Interviewer: The target is ArsD, the arsenical resistance operon transcriptional repressor from Bacillota.

Its sequence is: MKIMEIYDPAMCCSSGVCGPGVDPELIRVSAVVHNLQKKQFQVSRYNLTSQPDAFVAGPLVGQLLAEKGPQVLPLIIVDGQVVKESAYPSNDEFVQWTGLTEEELVAKPRIRLECFAGEHRSGF

The starting minibinder is: SRALRRIARAGLLGSPRFFQAYRVYLNLLAYMTDFFRRQGDDRELRRFERRLDRALARAVIGQ

Predicted structure:
């Protein structure tokens, strides 16, 4: 079973929707990670704002930060091996490393049908 | 930092591993203070400033 770890750079919020702008890359990655977690894939994200200790707890990430500085973030690790630096994975890279199909990774909520038997989203 | 205390308790205080982790931790705290200063987020700025001041004070006292 593969384990993915994502070490996020500095950001004003974890969703990638901050102040003056929307970062589509962060939205895409957050959606993919959500779908991975729904499929019970082992993926962890570490937030530099809330979890700075995680970035120095082990020798691998700590050494990369010592050598290259925070611009090495985002840092992507699969089964203890660095697979990407300074960029989030593409959808193809997510497919390659997780074994899930691109359709599974980018699945959107199905269109919700109208009311059945009086129970539906139109509740107030 | 919890990570730094764990490294120290493993008998690595004064080792290259400890100093590397400590320097990285200080650099990250400084980076985060600069980030939140530019964002205008005073709450997060103060939080990281206090963490940085605490970490620097330990280095001066020779913890």
């Amino acid at each position: 079973m593969k384990i993915m770890e994502i070490y996020d750079p500095a950001m004003c919020c974890s969703s990638g929707v901050c102040g003056p702008g929307v970062d589509p890359e962060l939205i895409r990655v957050s959606a993919v990670v959500h779908n991975l977690q729904k499929k019970q894939f082992q993926v962890s994200r570490y937030n530099l704002t809330s979890q700075p200790d995680a970035f120095v707890a082990g020798p691998l990430v700590g050494q990369l930060l010592a050598e290259k500085g925070p611009q090495v973030l985002p840092l992507i690790i699969v089964d203890g091996q660095v697979v990407k630096e300074s960029a989030y994975p593409s959808n193809d890279e997510f497919v390659q490393w997780t074994g899930l199909t691109e359709e599974e990774l980018v699945a959107k909520p199905r269109i919700r049908l109208e009311c059945f038997a009086g129970e539906h989203r139109s509740g107030f | 930092s919890r990570a730094l205390r764990r490294i120290a308790r493993a008998g690595l205080l004064g080792s290259p591993r400890f100093f590397q982790a400590y320097r990285v931790y200080l650099n990250l705290l400084a980076y985060m203070t600069d980030f939140f200063r530019r964002q205008g987020d005073d709450r997060e700025l103060r939080r990281f400033e206090r963490r940085l001041d605490r970490a620097l004070a330990r280095a001066v006292i020779g913890q």

Designer: All structures and binding effects here are predicted, not measured.

Interviewer: How does the binder substitution D42Y change affinity for the target?

Designer: It probably leaves it unchanged. Neither aspartate nor tyrosine keeps a steady hold on the target from this helix 3 position. The starting design remains the parent, the best so far.

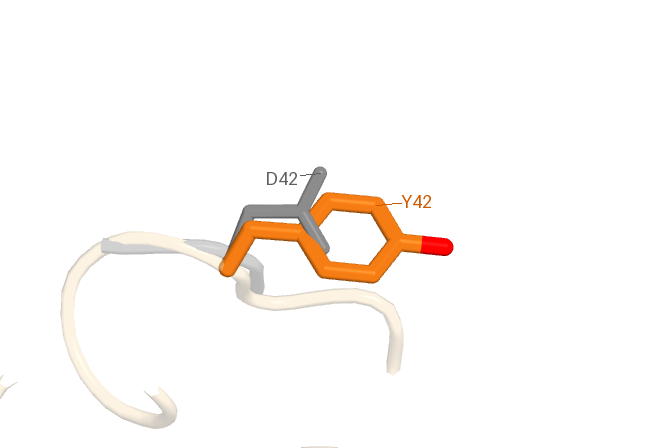
D42Y is shown with the old side chain gray and the new one orange; target residues, blue in other close-ups, are too distant to appear. Throughout, dashed lines are the polar contacts of just the one model drawn; the text goes by what most predictions agree on, which may be fewer bonds.

Interviewer: Would you call Q39R affinity-enhancing, affinity-reducing or affinity-neutral?

Designer: Affinity-neutral, by prediction. Glutamine on helix 2 only grazes the target's C12. The longer arginine rests against it, but apparently adds little, so the parent stays.

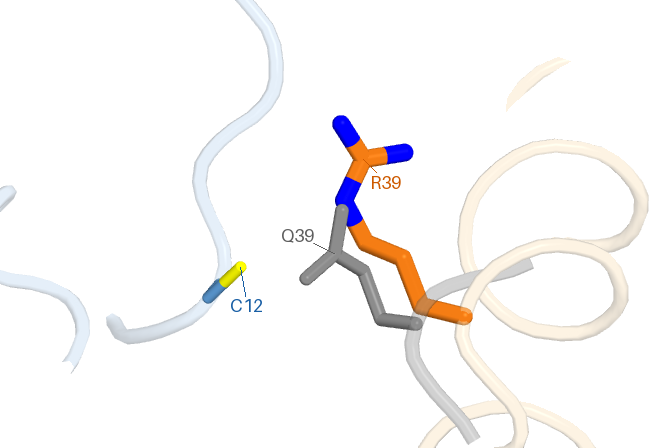
Q39R is shown with target residue C12.

Interviewer: Would you anticipate the F36Y variant binding less well than the parent?

Designer: No, I would anticipate better binding. Phenylalanine on helix 2 lies against the target's T49. Tyrosine keeps the ring, adds a hydroxyl and hydrogen-bonds to that threonine, which plausibly explains the gain. This variant becomes the parent.

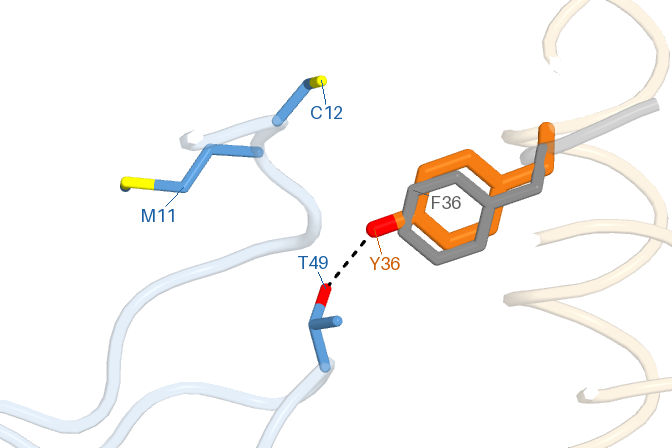
F36Y is shown with target residues M11, C12 and T49.

Interviewer: Does Q20R do anything to binding at all?

Designer: Yes, it is predicted to weaken it. Both side chains reach the target's A66 from helix 2. Elsewhere, binder Y25 gains contact with target P52, and binder Y36 hydrogen-bonds to the backbone of target M11. Those gains don't explain the decline, and glutamine stays.

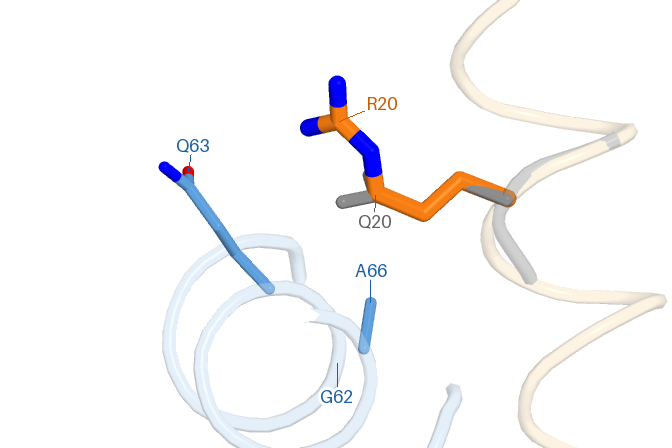
Q20R is shown with target residues G62, Q63 and A66.

Interviewer: Is G14N an upgrade over the parent?

Designer: No, it's a predicted downgrade. This loop position has no lasting target contact either way, while binder Y36 gains packing against target T49. Perhaps the loop needs backbone angles that glycine adopts more easily.

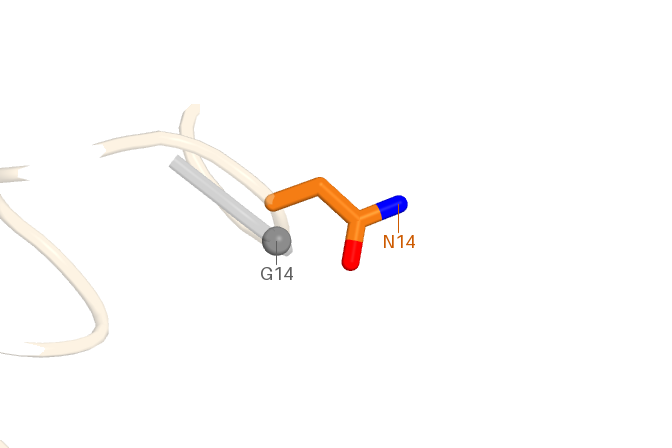
G14N is shown with no target residue near enough to draw.

Interviewer: Is L28I favourable or unfavourable for binding?

Designer: Strongly unfavourable, as modelled. Leucine on helix 2 nestles against the target's hydrophobic L48, F55 and L65. With isoleucine, the binder cannot be placed reliably. Branching next to the backbone may suit this patch or the helix poorly.

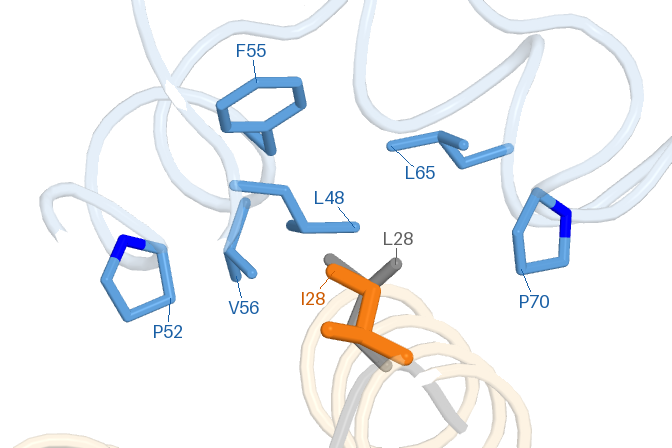
L28I is shown with target residues including L48, F55 and L65.

Interviewer: What does A30P do to affinity?

Designer: It probably raises it greatly. Neither residue makes steady target contact from helix 2, but the binder shifts its pose. Its Q20 and V24 now meet target G62, and its R23 meets target A66. Meanwhile, binder S1 and R2 lose their hydrogen bonds to target D53, and binder A3 leaves target A57.

Proline often kinks a helix, so it may reshape this one to sit better on the target. The new parent carries F36Y and A30P.

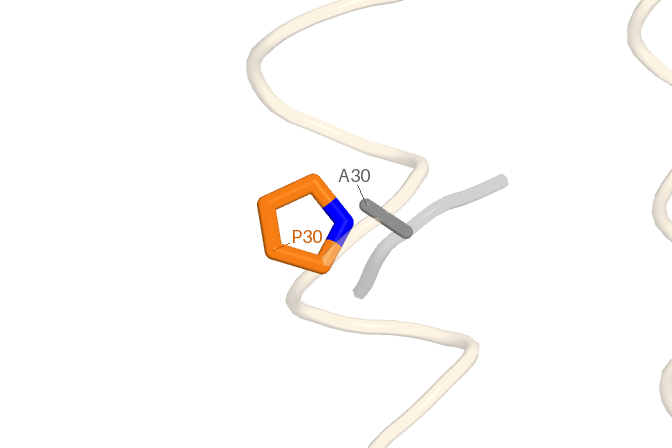
A30P is shown with no target residue in drawing range.

Interviewer: How would you categorise Y31I?

Designer: As sharply affinity-reducing, in the prediction. Tyrosine on helix 2 contacts the target's A10, L48 and P70 and hydrogen-bonds to the A10 backbone. Isoleucine keeps only P70, presumably for want of the ring's reach and its hydroxyl. Binder A59 picks up target V56, while binder A55 loses target P52.

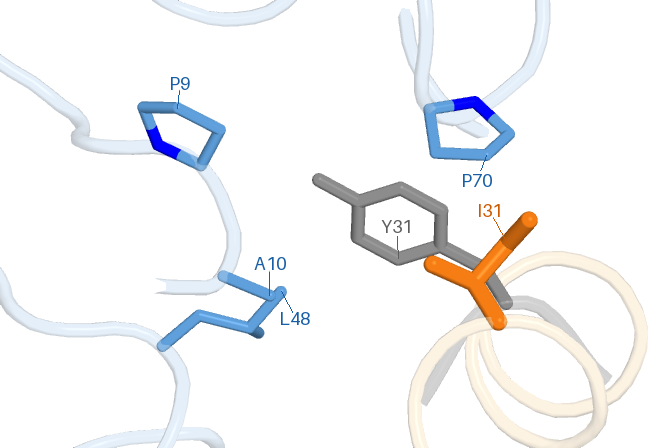
Y31I is shown with target residues P9, A10, L48 and P70.

Interviewer: Should we expect weaker binding from R58N?

Designer: No, comparable binding is expected. On helix 3, a salt bridge with the target's D53 becomes a hydrogen bond to it. A neutral polar partner seems sufficient, but brings no advantage, so arginine stays.

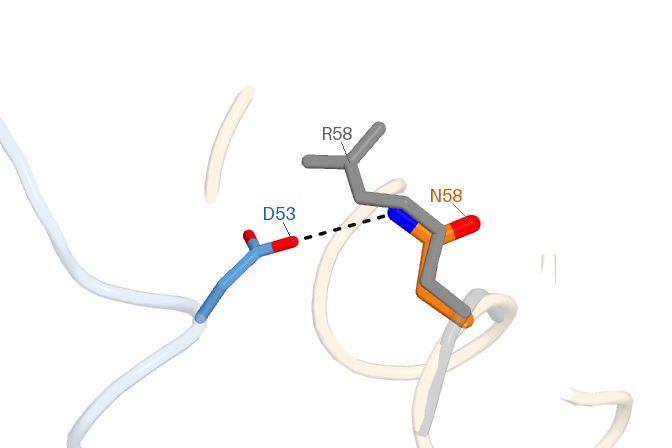
R58N is shown with target residue D53.

Interviewer: Does N27R have any effect on binding?

Designer: Not really, it's computed to be neutral. Asparagine on helix 2 hydrogen-bonds to the target backbone at L65 and A66, arginine at A66 and E67, and both touch target G69. Binder Q20 loses target G62, and binder V24 loses target A66. The changes appear to balance, and the parent stands.

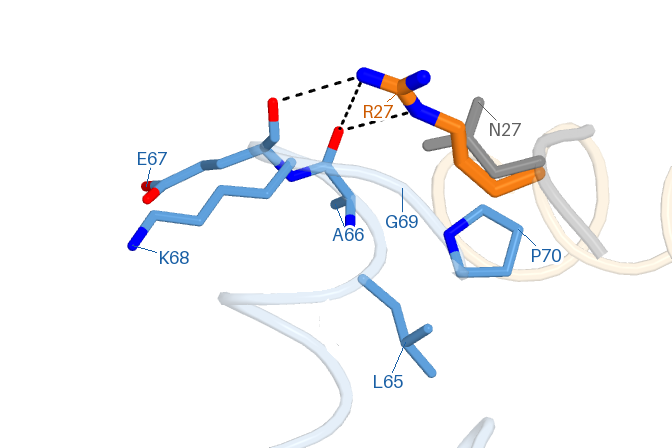
N27R is shown with target residues L65 through P70.

Interviewer: Does A21E improve on the parent?

Designer: No, predicted binding is a step down. Alanine on helix 2 just brushes the target's V56, whereas glutamate presses against it. The extra bulk may be unwelcome, as may a charge beside a hydrophobic side chain.

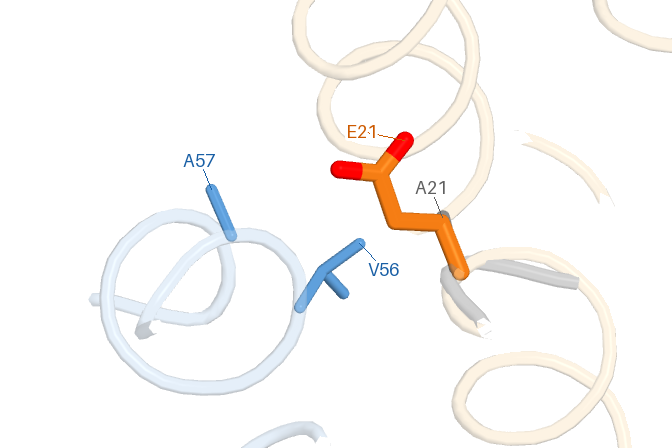
A21E is shown with target residues V56 and A57.

Interviewer: Tell me whether A55P is favourable or unfavourable.

Designer: It is predicted to be very unfavourable. Alanine on helix 3 fits against the target's P52, D53 and V56. Proline loses P52, and binder Y36 and F48 both lose their packing with target T49. Lacking a backbone amide hydrogen, proline may distort the helix just where it meets the target.

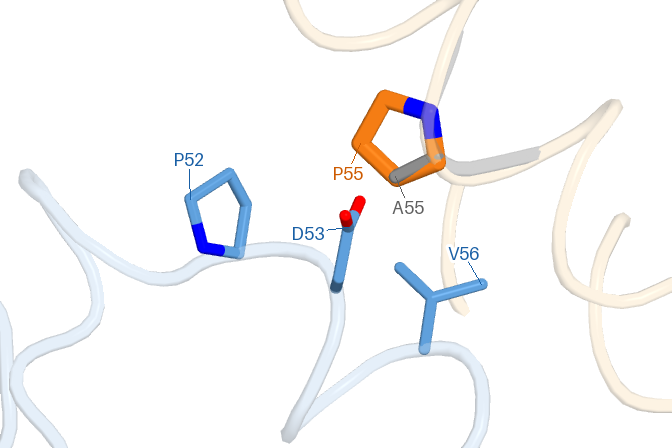
A55P is shown with target residues P52, D53 and V56.

Interviewer: How does affinity respond to F35L?

Designer: It probably falls. Phenylalanine on helix 2 covers the target's A10 and M11. Leucine keeps A10 but trades M11 for C12, and binder Y36 stops packing against target T49. The broad aromatic ring seems the better match for this surface.

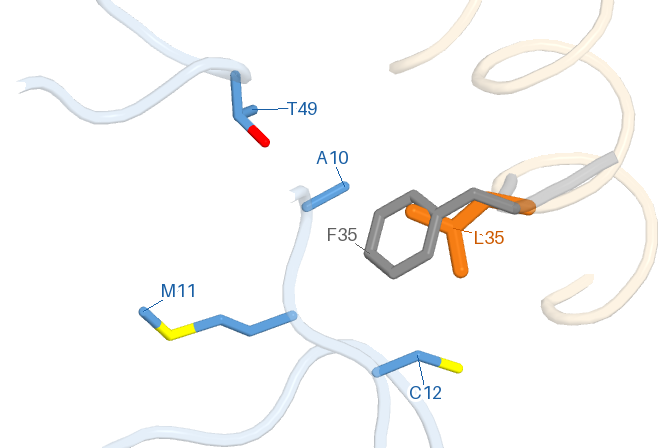
F35L is shown with target residues A10, M11, C12 and T49.

Interviewer: Is A59I enhancing, reducing or neutral for affinity?

Designer: Strongly reducing, as computed. Alanine on helix 3 sits against the target's A57, while isoleucine merely skims V56. Binder R51 moves its hydrogen bond from the backbone of target T49 to that of S50. Binder F48 loses target T49, and binder A55 loses target P52. The larger side chain may lever the helix out of place.

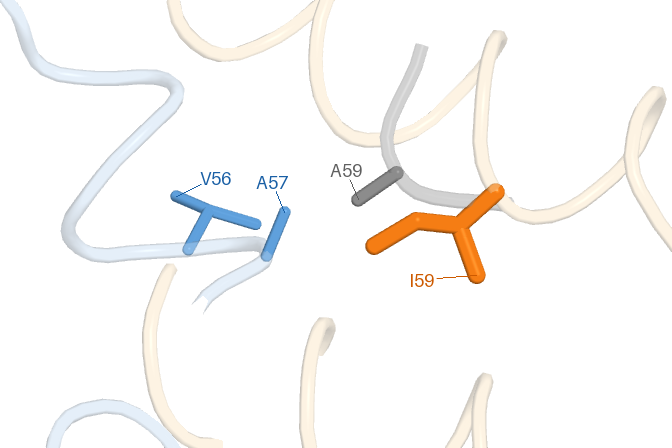
A59I is shown with target residues V56 and A57.

Interviewer: Would you expect V24Y to bind less well than the parent?

Designer: Yes, far weaker binding is expected. Valine on helix 2 tucks among the target's V56, G62, L65 and A66. The tyrosine variant has no dependable bound arrangement, plausibly because its ring is too large for that space.

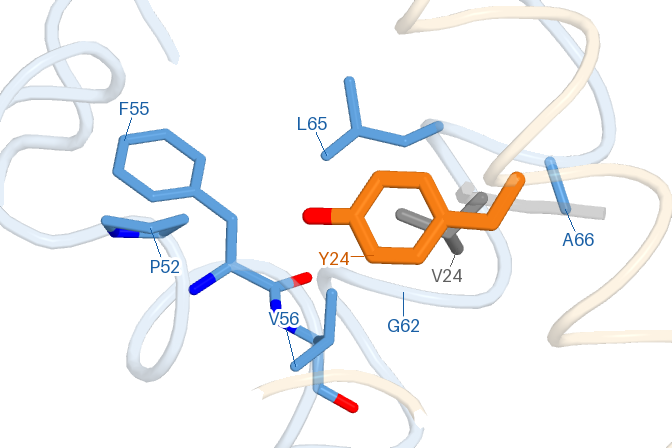
V24Y is shown with target residues including V56, G62, L65 and A66.

Interviewer: Does Q20L make any difference to binding?

Designer: Not really, the prediction is neutral, so the parent stays. Glutamine rests against the target's G62 and Q63, while leucine only lightly touches those and A66. The amide seems dispensable, suggesting that arginine's trouble here is its charge or length.

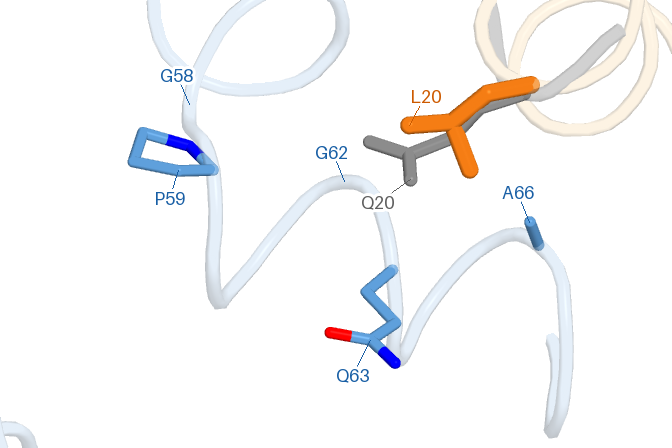
Q20L is shown with target residues including G62, Q63 and A66.

Interviewer: Is A21M an upgrade for binding?

Designer: No, it's a large predicted downgrade. Methionine makes fuller contact with the target's V56 than alanine does, but binder Y36 loses its packing with target T49. Since both glutamate and uncharged methionine fare worse, size is the likelier shared problem.

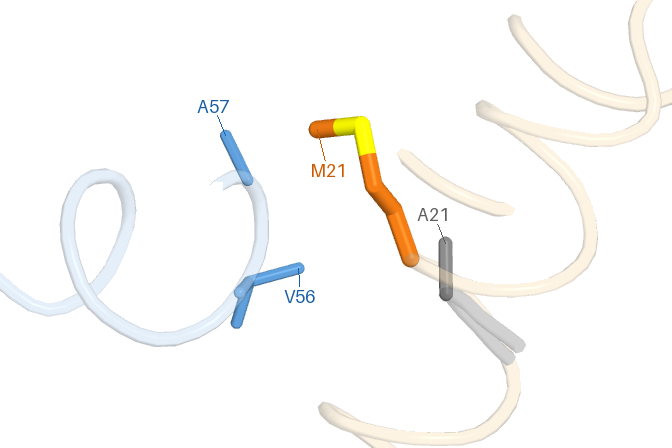
A21M is shown with target residues V56 and A57.

Interviewer: Which design comes out best overall?

Designer: The variant carrying F36Y and A30P. It is predicted to bind far better than the start, with a confidently modelled interface.

Its sequence is: SRALRRIARAGLLGSPRFFQAYRVYLNLLPYMTDFYRRQGDDRELRRFERRLDRALARAVIGQ

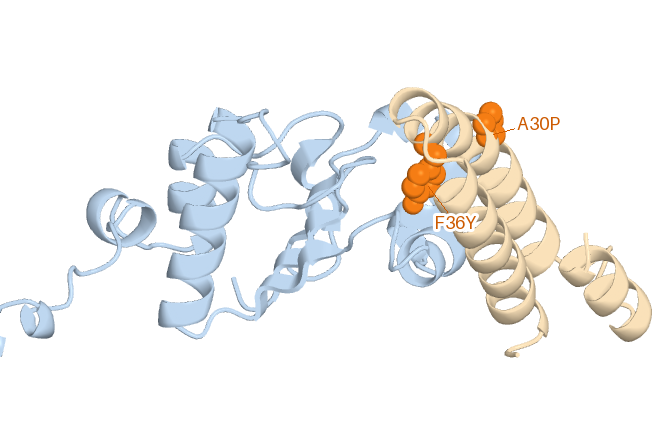
The final complex is shown with the target pale blue, the binder pale orange, and the substituted binder side chains P30 and Y36 as orange spheres.

Interviewer: What does this target want from a binder?

Designer: The predictions favour closely fitted hydrophobic side chains along helix 2: a compact V24 among the target's V56, G62, L65 and A66, and L28 against its L48 and L65. They favour aromatics further along, with binder Y31 hydrogen-bonding to the backbone of target A10, F35 over target A10 and M11, and Y36 at target T49, though in the final model that contact is packing rather than a hydrogen bond. Binder P30 seems to help indirectly, through the pose.

On helix 3, they favour small alanines at 55 and 59, facing the target's P52, D53, V56 and A57. The polar contacts are more forgiving: arginine or asparagine serves at binder position 58, opposite target D53, and at 27, opposite the target backbone around A66.

On the binder, they disfavour extra bulk at 21, 24 and 59, isoleucine at 28, losing the rings at 31 and 35, arginine at 20, asparagine at 14, and proline at 55.